Biochemist: The target is an aldehyde-activating protein from Sphingomonadaceae: MTDQHEGGCLCGAIRYAFTGDPLVTGLCHCRHCQRQSGAPFSVVSGVEDARLTVHGTPKTYVDSSDSGHPVYRLFCAECGSPLISRLAAMPGLSFIKAGTLDQPGLWRPAFEVYCERSWPWLPALAEVRYPLSNAGASE

The starting antibody Fv is: VH: EVQLVESGGGLVQPGGSLRLSCAASGFTLSKYFMHWVRQAPGKGLEWVAYIEADSDDTSYADSVKGRFTISADTSKNTAYLQMNSLRAEDTAVYYCARFGPKKGHSIFLAYWGQGTLVTVSS VL: DIQMTQSPSSLSASVGDRVTITCRASQSVFTLLAWYQQKPGKAPKLLIYSASNLQSGVPSRFSGSGSGTDFTLTISSLQPEDFATYYCQQAFFLPWTFGQGTKVEIK

Backbone model:
């Protein structure tokens, strides 16, 4: 069984590949994820940068977060597909937008963040749910 | 062989400045995140800062933000920690550290220097 | 910040004993947890990464388990070179935080 996973943007200009299972998979209900995806949430799978190969050149939008750490949102400039997010607060990880995988839905989300911004008609999708970010217990 | 050697520690008065160096060998610094972690005498470990040398992306612990600056010189394969406005609570052994190799533990601190002592005292 | 609480703070044990050290996170860190060994005057040494994976060159008597908030480091049969201080560290979200340490001493 191969351990390699692949995905890419809608138009095919950007392709990526990584080996092995992601370290974590989760759902984010924050407003920035909703706006960027055009959907109720993003499903993201975190892989180490070292395991990820990207072909093509995504454009980067440097976004902010509630924690004050930058979020780097990589997307295809030709077709607009959001592909990868990198968080300064989680160095060395790339978060793949799971909908861009050639075989989406392989990994069940272990957690949901920003659930207080979840749309009212959505059920809980993971057992571990946070009202806001998992960052900092004192929040 | 991966090696990290810190230098530049010493005795300094409160309000003073010190620059620590982390000389790297056995790898190309520009390909990795470099971290500083400190340990006050008889205390535990505290993460201080990182730099991704390629992009100059940096992050700092709140306790040092605005006072410390991490930097890298890829031509010298060396990372630096510029420490300004030093306080007694900055007294510690300062370690530089690197993420592990690509597979298995590339987001965990697998390589450490031996540390350099910084003492901030009147 | 995510707080990491180790238990016990210290313990005394004999060579051959089974030693168990626990680490609790104030919120889930999933499996993004490491264990380090530190001997006096030396830098920390990575033992376990991703909660349960043994670092290369670390003896198989060391093992890690747990996920979420509760983690355990086990030394199945303590050896003379294992008398040291052990730290857990969450690697999920900055600032990375360490437990206060567990000192393992000769009984």
């Amino acid at each position: 069984m191969t351990d390699q996973h692949e995905g890419g943007c809608l138009c095919g200009a950007i392709r990526y590949a990584f080996t092995g299972d992601p370290l974590v998979t989760g759902l984010c209900h924050c407003r920035h994820c909703q706006r960027q995806s055009g959907a109720p949430f993003s499903v993201v799978s975190g892989v180490e940068d070292a395991r990820l190969t990207v072909h093509g050149t995504p454009k980067t939008y440097v976004d902010s977060s509630d924690s004050g750490h930058p979020v780097y949102r990589l997307f295809c400039a030709e077709c607009g597909s959001p592909l990868i997010s990198r968080l300064a607060a989680m160095p060395g990880l790339s978060f793949i937008k799971a909908g861009t995988l050639d075989q989406p839905g392989l990994w069940r989300p272990a957690f949901e963040v920003y659930c207080e911004r979840s749309w009212p008609w959505l059920p809980a999708l993971a057992e571990v749910r946070y009202p806001l970010s998992n960052a900092g217990a004192s929040e | 062989e991966v090696q990290l050697v810190e230098s530049g520690g010493g005795l300094v008065q409160p309000g003073g400045s010190l620059r620590l160096s982390c000389a790297a060998s056995g790898f190309t610094l520009s390909k990795y995140f470099m971290h500083w972690v400190r340990q006050a005498p008889g205390k535990g470990l505290e993460w201080v800062a990182y730099i991704e040398a390629d992009s100059d992306d940096t992050s700092y612990a709140d306790s040092v933000k605005g006072r410390f600056t991490i930097s890298a010189d890829t031509s010298k394969n060396t990372a630096y920690l510029q420490m300004n406005s030093l306080r007694a609570e900055d007294t510690a052994v300062y370690y530089c550290a690197r993420f592990g190799p690509k597979k298995g533990h590339s987001i965990f601190l697998a390589y450490w220097g031996q540390g350099t002592l910084v003492t901030v005292s009147s | 910040d995510i707080q990491m609480t180790q238990s016990p703070s210290s313990l005394s044990a004999s060579v051959g004993d089974r030693v168990t050290i626990t680490c609790r996170a104030s919120q889930s860190v999933f499996t993004l947890l490491a264990w380090y060994q530190q001997k006096p005057g030396k830098a920390p040494k990575l033992l376990i990464y991703s909660a349960s994976n043994l670092q290369s060159g670390v003896p198989s008597r060391f093992s890690g388990s747990g996920s979420g908030t509760d983690f355990t480091l086990t030394i199945s049969s303590l050896q003379p070179e294992d008398f040291a201080t052990y730290y857990c560290q969450q690697a999920f979200f900055l600032p990375w935080t360490f437990g206060q340490g567990t000192k393992v001493e000769i009984k």

Where do they meet?

Structural biologist: Around the target's Ala88 to Gly92 loop, with nearby strands and Asn134. Antibody residues carry H: or L: for heavy or light chain, target residues have no prefix, and numbering is sequential along each chain. All structures and binding changes here are computed predictions, not observations.

Biochemist: What do the swaps H:D57I and H:H105Q do?

Structural biologist: This candidate comes out ahead in the prediction, and both carry forward. H:Ile57 gives up aspartate's hydrogen bond to Tyr72 but still lies against it, a reasonable place for a hydrocarbon. H:Gln105, like histidine, only grazes Glu48, while neighboring H:Gly104 gains a backbone hydrogen bond to Glu48 and H:Lys103 meets Arg51. Either swap could be responsible.

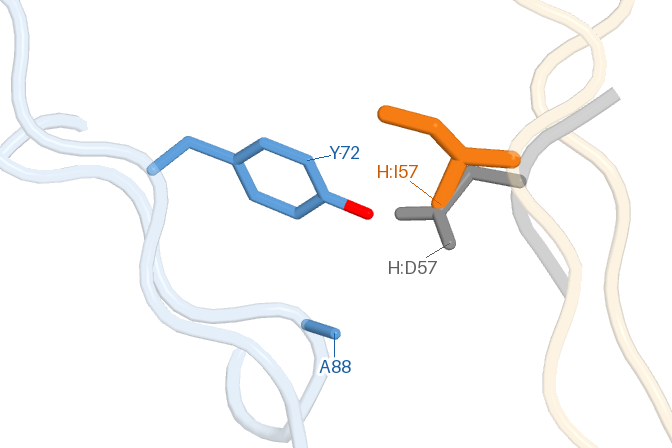
H:D57I beside Tyr72 and Ala88, with the old side chain gray, the new orange and target residues blue. These views use one predicted model apiece and draw its polar contacts as dashes; a bond that most other predictions lack is treated as absent in the text.

Biochemist: And H:F33N with L:F93V?

Structural biologist: They come out far behind. H:Phe33 covers Pro91 and Gly92, whereas asparagine hardly reaches Gly92. L:Phe93 contacts His69, Ala89, Met90, Ala135 and Gly136; valine retains only Met90. The antibody also shifts, plausibly because so much nonpolar contact disappears.

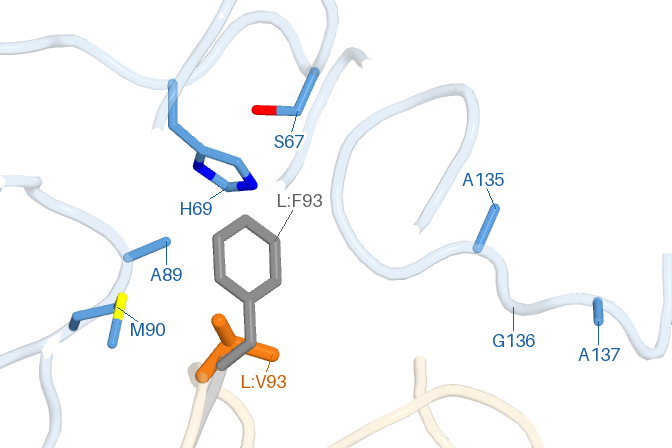
L:F93V with His69, Ala89, Met90 and Ala135.

Biochemist: What about H:F33Y and H:K103E?

Structural biologist: The prediction puts them level with the best design so far, so neither is kept. Tyrosine preserves the ring contacts and adds hydrogen bonds to Arg86 and the Gly92 backbone. H:Glu103 trades a salt bridge with Asp3 for one with Arg51. The effects may cancel, or both may be small.

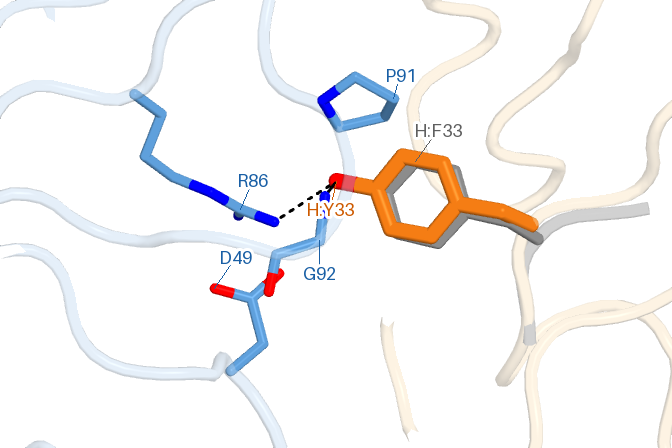
H:F33Y among Asp49, Arg86, Pro91 and Gly92.

Biochemist: How do L:F93L and L:L94S fare?

Structural biologist: That pair falls far behind. L:Leu93 holds on to Met90 alone. L:Ser94 keeps the backbone hydrogen bond to Ala89 but loses leucine's contact with Pro91, suggesting that this bond needs nonpolar support around it.

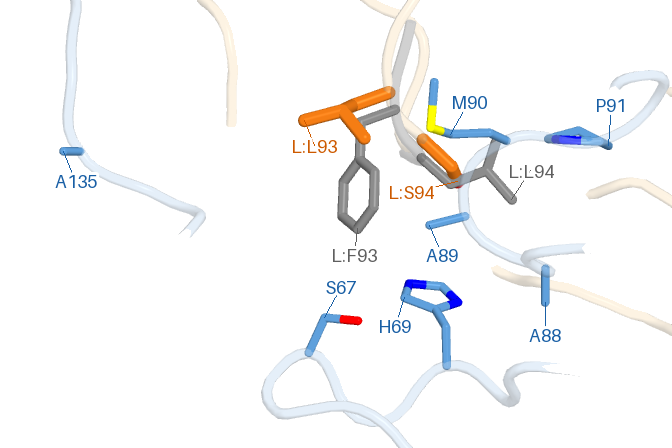
L:F93L and L:L94S near Ala89, Met90 and Pro91.

Biochemist: Suppose the swaps are H:F33I and L:F30L?

Structural biologist: The candidate comes out about even and is set aside. H:Ile33 retains Pro91 but loses Gly92. L:Leu30 keeps Val24 and Phe111 while adding Ala110 and Val128. In this pairing, aliphatic side chains seem adequate substitutes for rings.

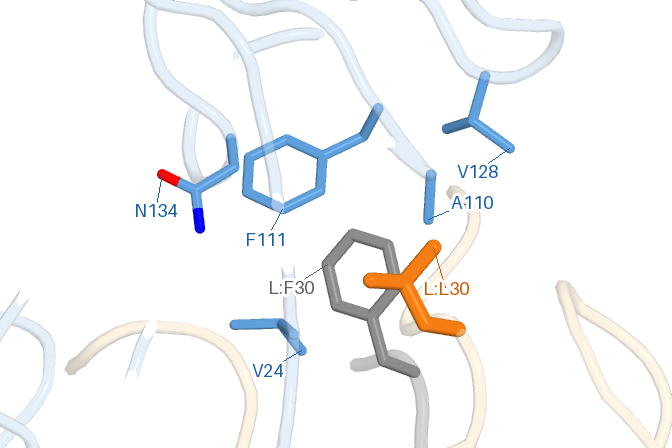
L:F30L with Val24, Ala110, Phe111 and Val128.

Biochemist: What happens with H:F33Y, H:P101E, H:S106G and L:L94V?

Structural biologist: Together they come out ahead in the prediction, becoming the best design so far. H:Tyr33 keeps the ring contacts and adds hydrogen bonds to Asp49, Arg86 and the Gly92 backbone. H:Glu101 bonds through its backbone to Arg51, where proline has no lasting contact. H:Gly106 loses serine's side-chain bond to Glu48 but keeps the backbone one, and L:Val94 preserves leucine's contacts.

The H:Gln105 backbone now also bonds to Glu48, and H:Ile107 reaches Leu23. A more flexible heavy-chain CDR3 loop may settle better, though no swap can be credited alone.

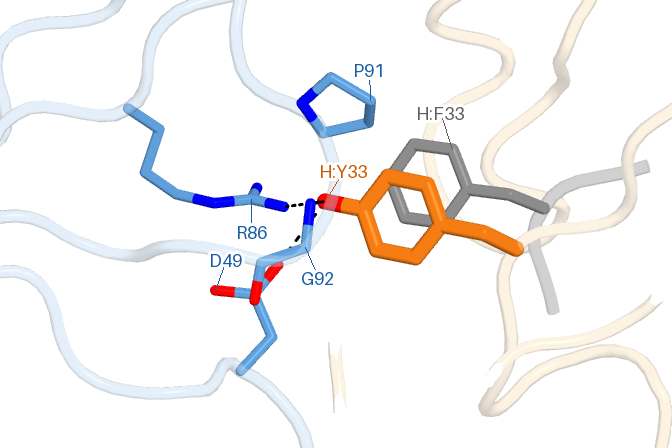
H:F33Y shown with Asp49, Arg86, Pro91 and Gly92.

Biochemist: From there, what about H:E101D, H:K103E, L:F30I and L:F93I?

Structural biologist: They finish roughly level and are not adopted. H:Asp101 loses the bond to Arg51, and H:Glu103 exchanges the Asp3 salt bridge for a hydrogen bond to Thr2. L:Ile30 trades Tyr130 for Ala110, while L:Ile93 trades Met90 for Asn134 and keeps Ala89. A ring at L:93 therefore looks dispensable in this setting.

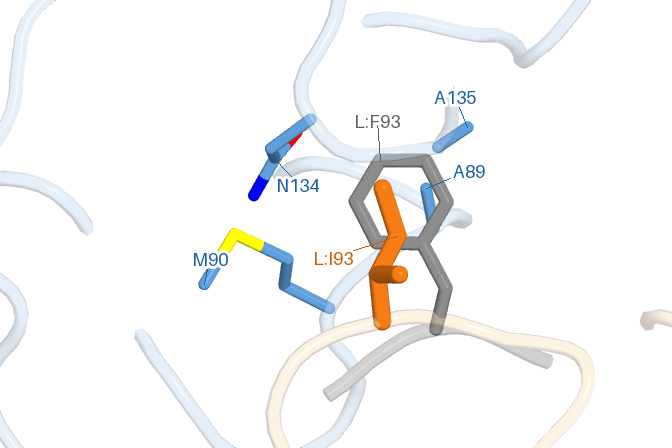
L:F93I beside Ala89, Met90, Asn134 and Ala135.

Biochemist: And H:E52F, H:K102H, H:K103R and L:V94F?

Structural biologist: This candidate comes out behind. H:Phe52 forfeits glutamate's salt bridge with Arg86, and H:Tyr33 loses its bond there too. H:Arg103 keeps Asp3 but puts positive charge close to Arg51, while L:Phe94 contacts His69 instead of Pro91. Those costs may outweigh the new backbone bond from H:His102 to Arg51.

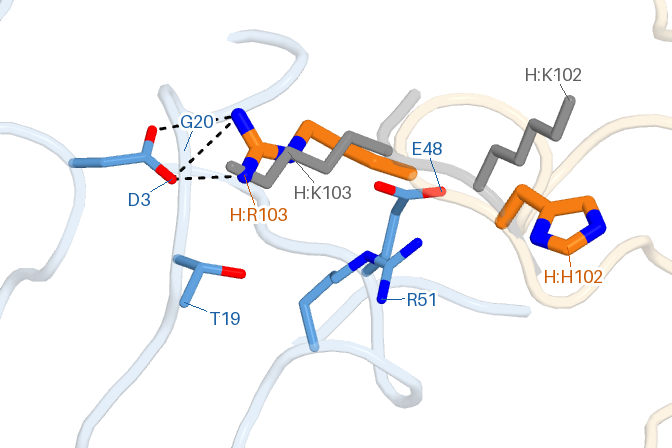
H:K103R and H:K102H with Asp3, Glu48 and Arg51.

Biochemist: Where do H:G104N and H:I107Y land?

Structural biologist: Behind the best design so far. H:Asn104 keeps the backbone bond to Glu48 and adds Leu23. H:Tyr107 retains Leu23, Gly92 and Leu93 and adds Met90 and Pro91. The contacts don't explain the setback; loop strain or crowding is possible.

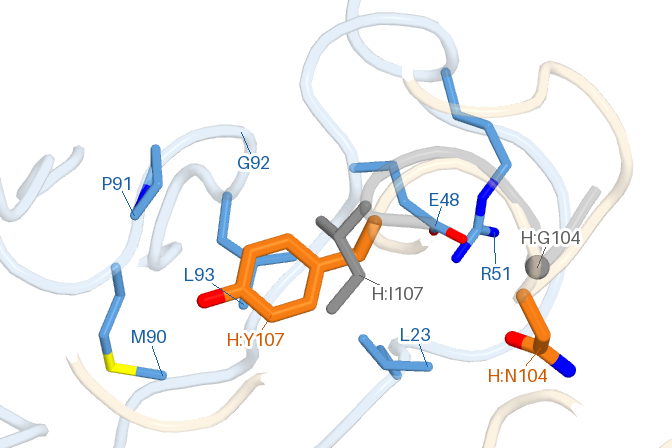
H:I107Y and H:G104N near Leu23, Glu48, Pro91 and Leu93.

Biochemist: How about H:Q105L with H:I107R?

Structural biologist: In the prediction, they come out behind. H:Leu105 preserves the backbone bond to Glu48. H:Arg107 gains a hydrogen bond to the Pro91 backbone but leaves Leu23 and Gly92. A charged group probably suits this nonpolar patch poorly.

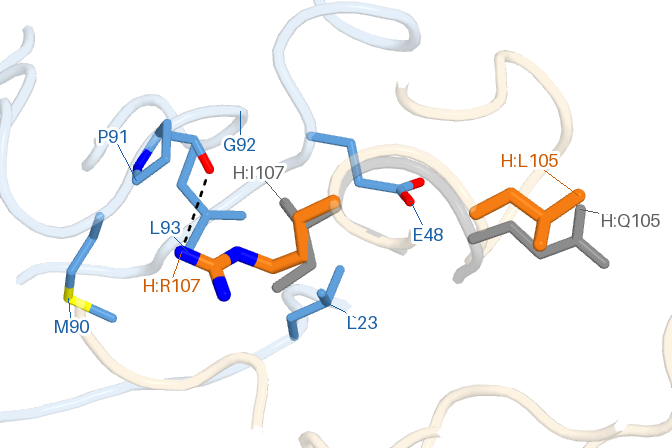
H:I107R and H:Q105L with Leu23, Glu48, Pro91 and Leu93.

Biochemist: What of H:E52R, H:I107K, L:T31F and L:F92L?

Structural biologist: That combination ends up behind. H:Arg52 pairs with Asp49 but faces like charge at Arg86, glutamate's former partner. H:Lys107 bonds to the Pro91 backbone while losing Leu23 and Gly92. L:Leu92 gives up phenylalanine's close fit against Met90 and Asn134, and L:Phe31 lacks even threonine's faint contact with Leu23. Several changes could contribute.

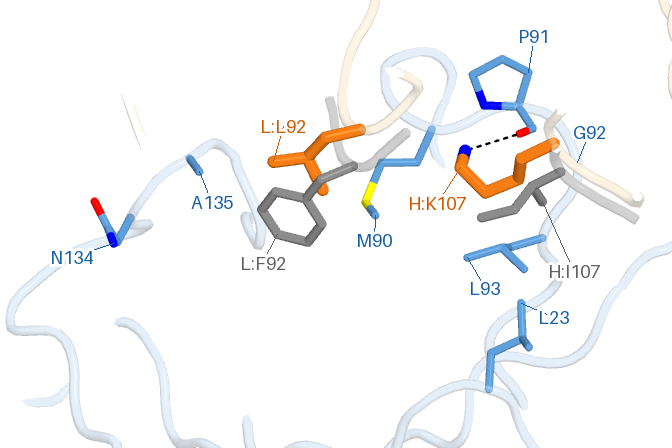
H:I107K and L:F92L among Leu23, Met90, Pro91 and Asn134.

Biochemist: And H:F99I plus L:L32E?

Structural biologist: The prediction places them far behind. H:Phe99 rests on Pro91 and Gly92, whereas isoleucine makes no persistent contact. L:Glu32, like leucine, only skims Leu23. Losing the ring is a likely cost, though a charge near nonpolar surface may also hurt.

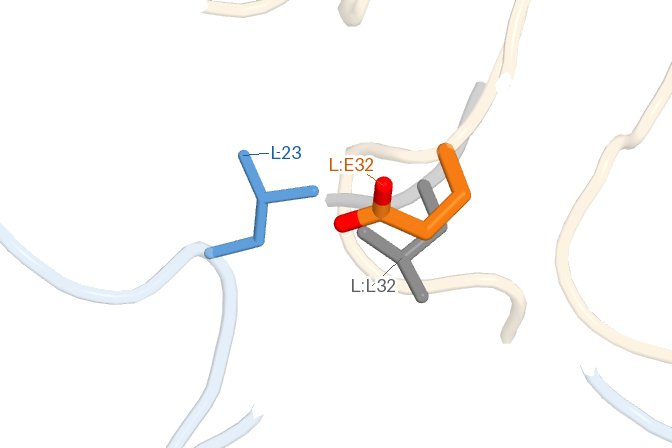
L:L32E beside Leu23.

Biochemist: What do H:G106K, H:I107V, L:F30L and L:T31Y give?

Structural biologist: A candidate that comes out far behind. H:Val107 keeps isoleucine's partners, and H:Lys106 adds contact with Glu48 and Ala50. However, the H:Lys103 salt bridge to Asp3 and the H:Gln105 bond to Glu48 vanish, perhaps because replacing glycine disturbs the loop. L:Leu30 loses Tyr130, and L:Tyr31 finds no stable partner.

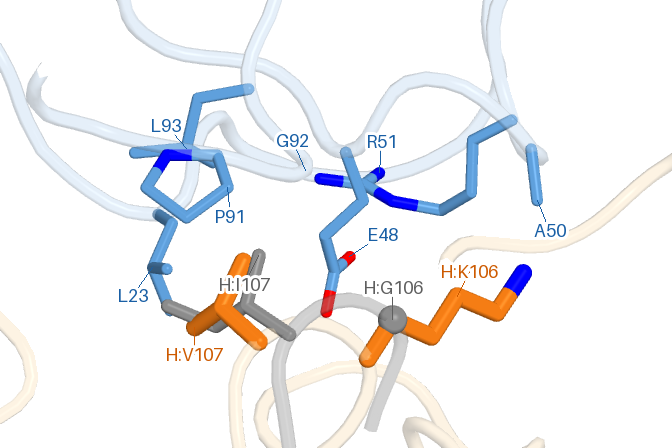
H:I107V and H:G106K with Leu23, Glu48, Ala50 and Leu93.

Biochemist: How do H:K102R, H:G106R, L:F30Y and L:W96E compare?

Structural biologist: They fall far behind in the prediction. L:Trp96 lies against Pro91, which glutamate scarcely reaches. H:Arg106 bonds to the Pro91 backbone instead of Glu48, H:Arg102 loses lysine's glancing contacts, and H:Lys103 leaves Asp3 and Arg51. L:Tyr30 moves from Phe111 and Tyr130 to Leu23 and Val24. Uncovering Pro91 and rearranging the heavy-chain loop may both matter.

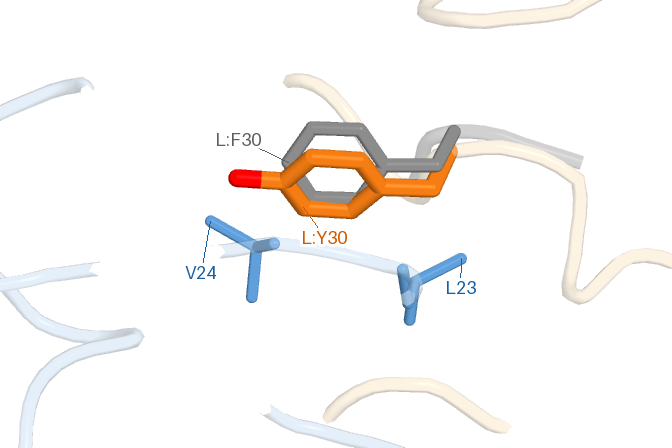
L:F30Y near Leu23 and Val24, with the old binder overlaid on the new pose.

Biochemist: Which design is best overall?

Structural biologist: The one carrying H:F33Y, H:D57I, H:P101E, H:H105Q, H:S106G and L:L94V. It comes out ahead of the start, with a confidently predicted interface: VH: EVQLVESGGGLVQPGGSLRLSCAASGFTLSKYYMHWVRQAPGKGLEWVAYIEADSDITSYADSVKGRFTISADTSKNTAYLQMNSLRAEDTAVYYCARFGEKKGQGIFLAYWGQGTLVTVSS VL: DIQMTQSPSSLSASVGDRVTITCRASQSVFTLLAWYQQKPGKAPKLLIYSASNLQSGVPSRFSGSGSGTDFTLTISSLQPEDFATYYCQQAFFVPWTFGQGTKVEIK

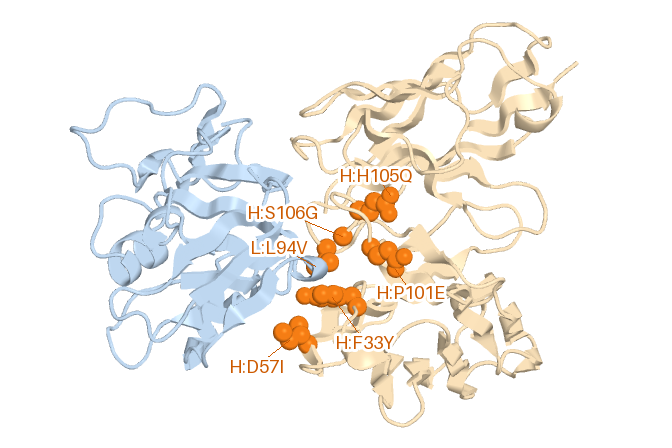
The final complex, with the target pale blue, the binder pale orange and side chains that differ from the start as orange spheres.

Biochemist: So what does this target want from a binder?

Structural biologist: The predictions favor aromatic cover over Met90, Pro91 and Gly92, supplied by H:Tyr33, H:Tyr50, H:Phe99, L:Phe92 and L:Trp96, although isoleucine can serve at H:33. They also favor leucine or valine at L:94, with its backbone bonded to Ala89, and hydrophobic side chains reaching Ala89 from L:93, Phe111 from L:30 and Tyr72 from H:57.

At the polar edge, they favor H:Glu52 pairing with Arg86, and a heavy-chain loop offering its backbone to Glu48 and Arg51, with glycines at H:104 and H:106. Beside these, H:Ile107 fits Leu23 and Leu93.

Because the swaps come in groups, individual preferences remain inferences. Still, the predictions argue against charge or extra bulk at H:107, long basic side chains at H:106, and stripping nonpolar contact from Pro91.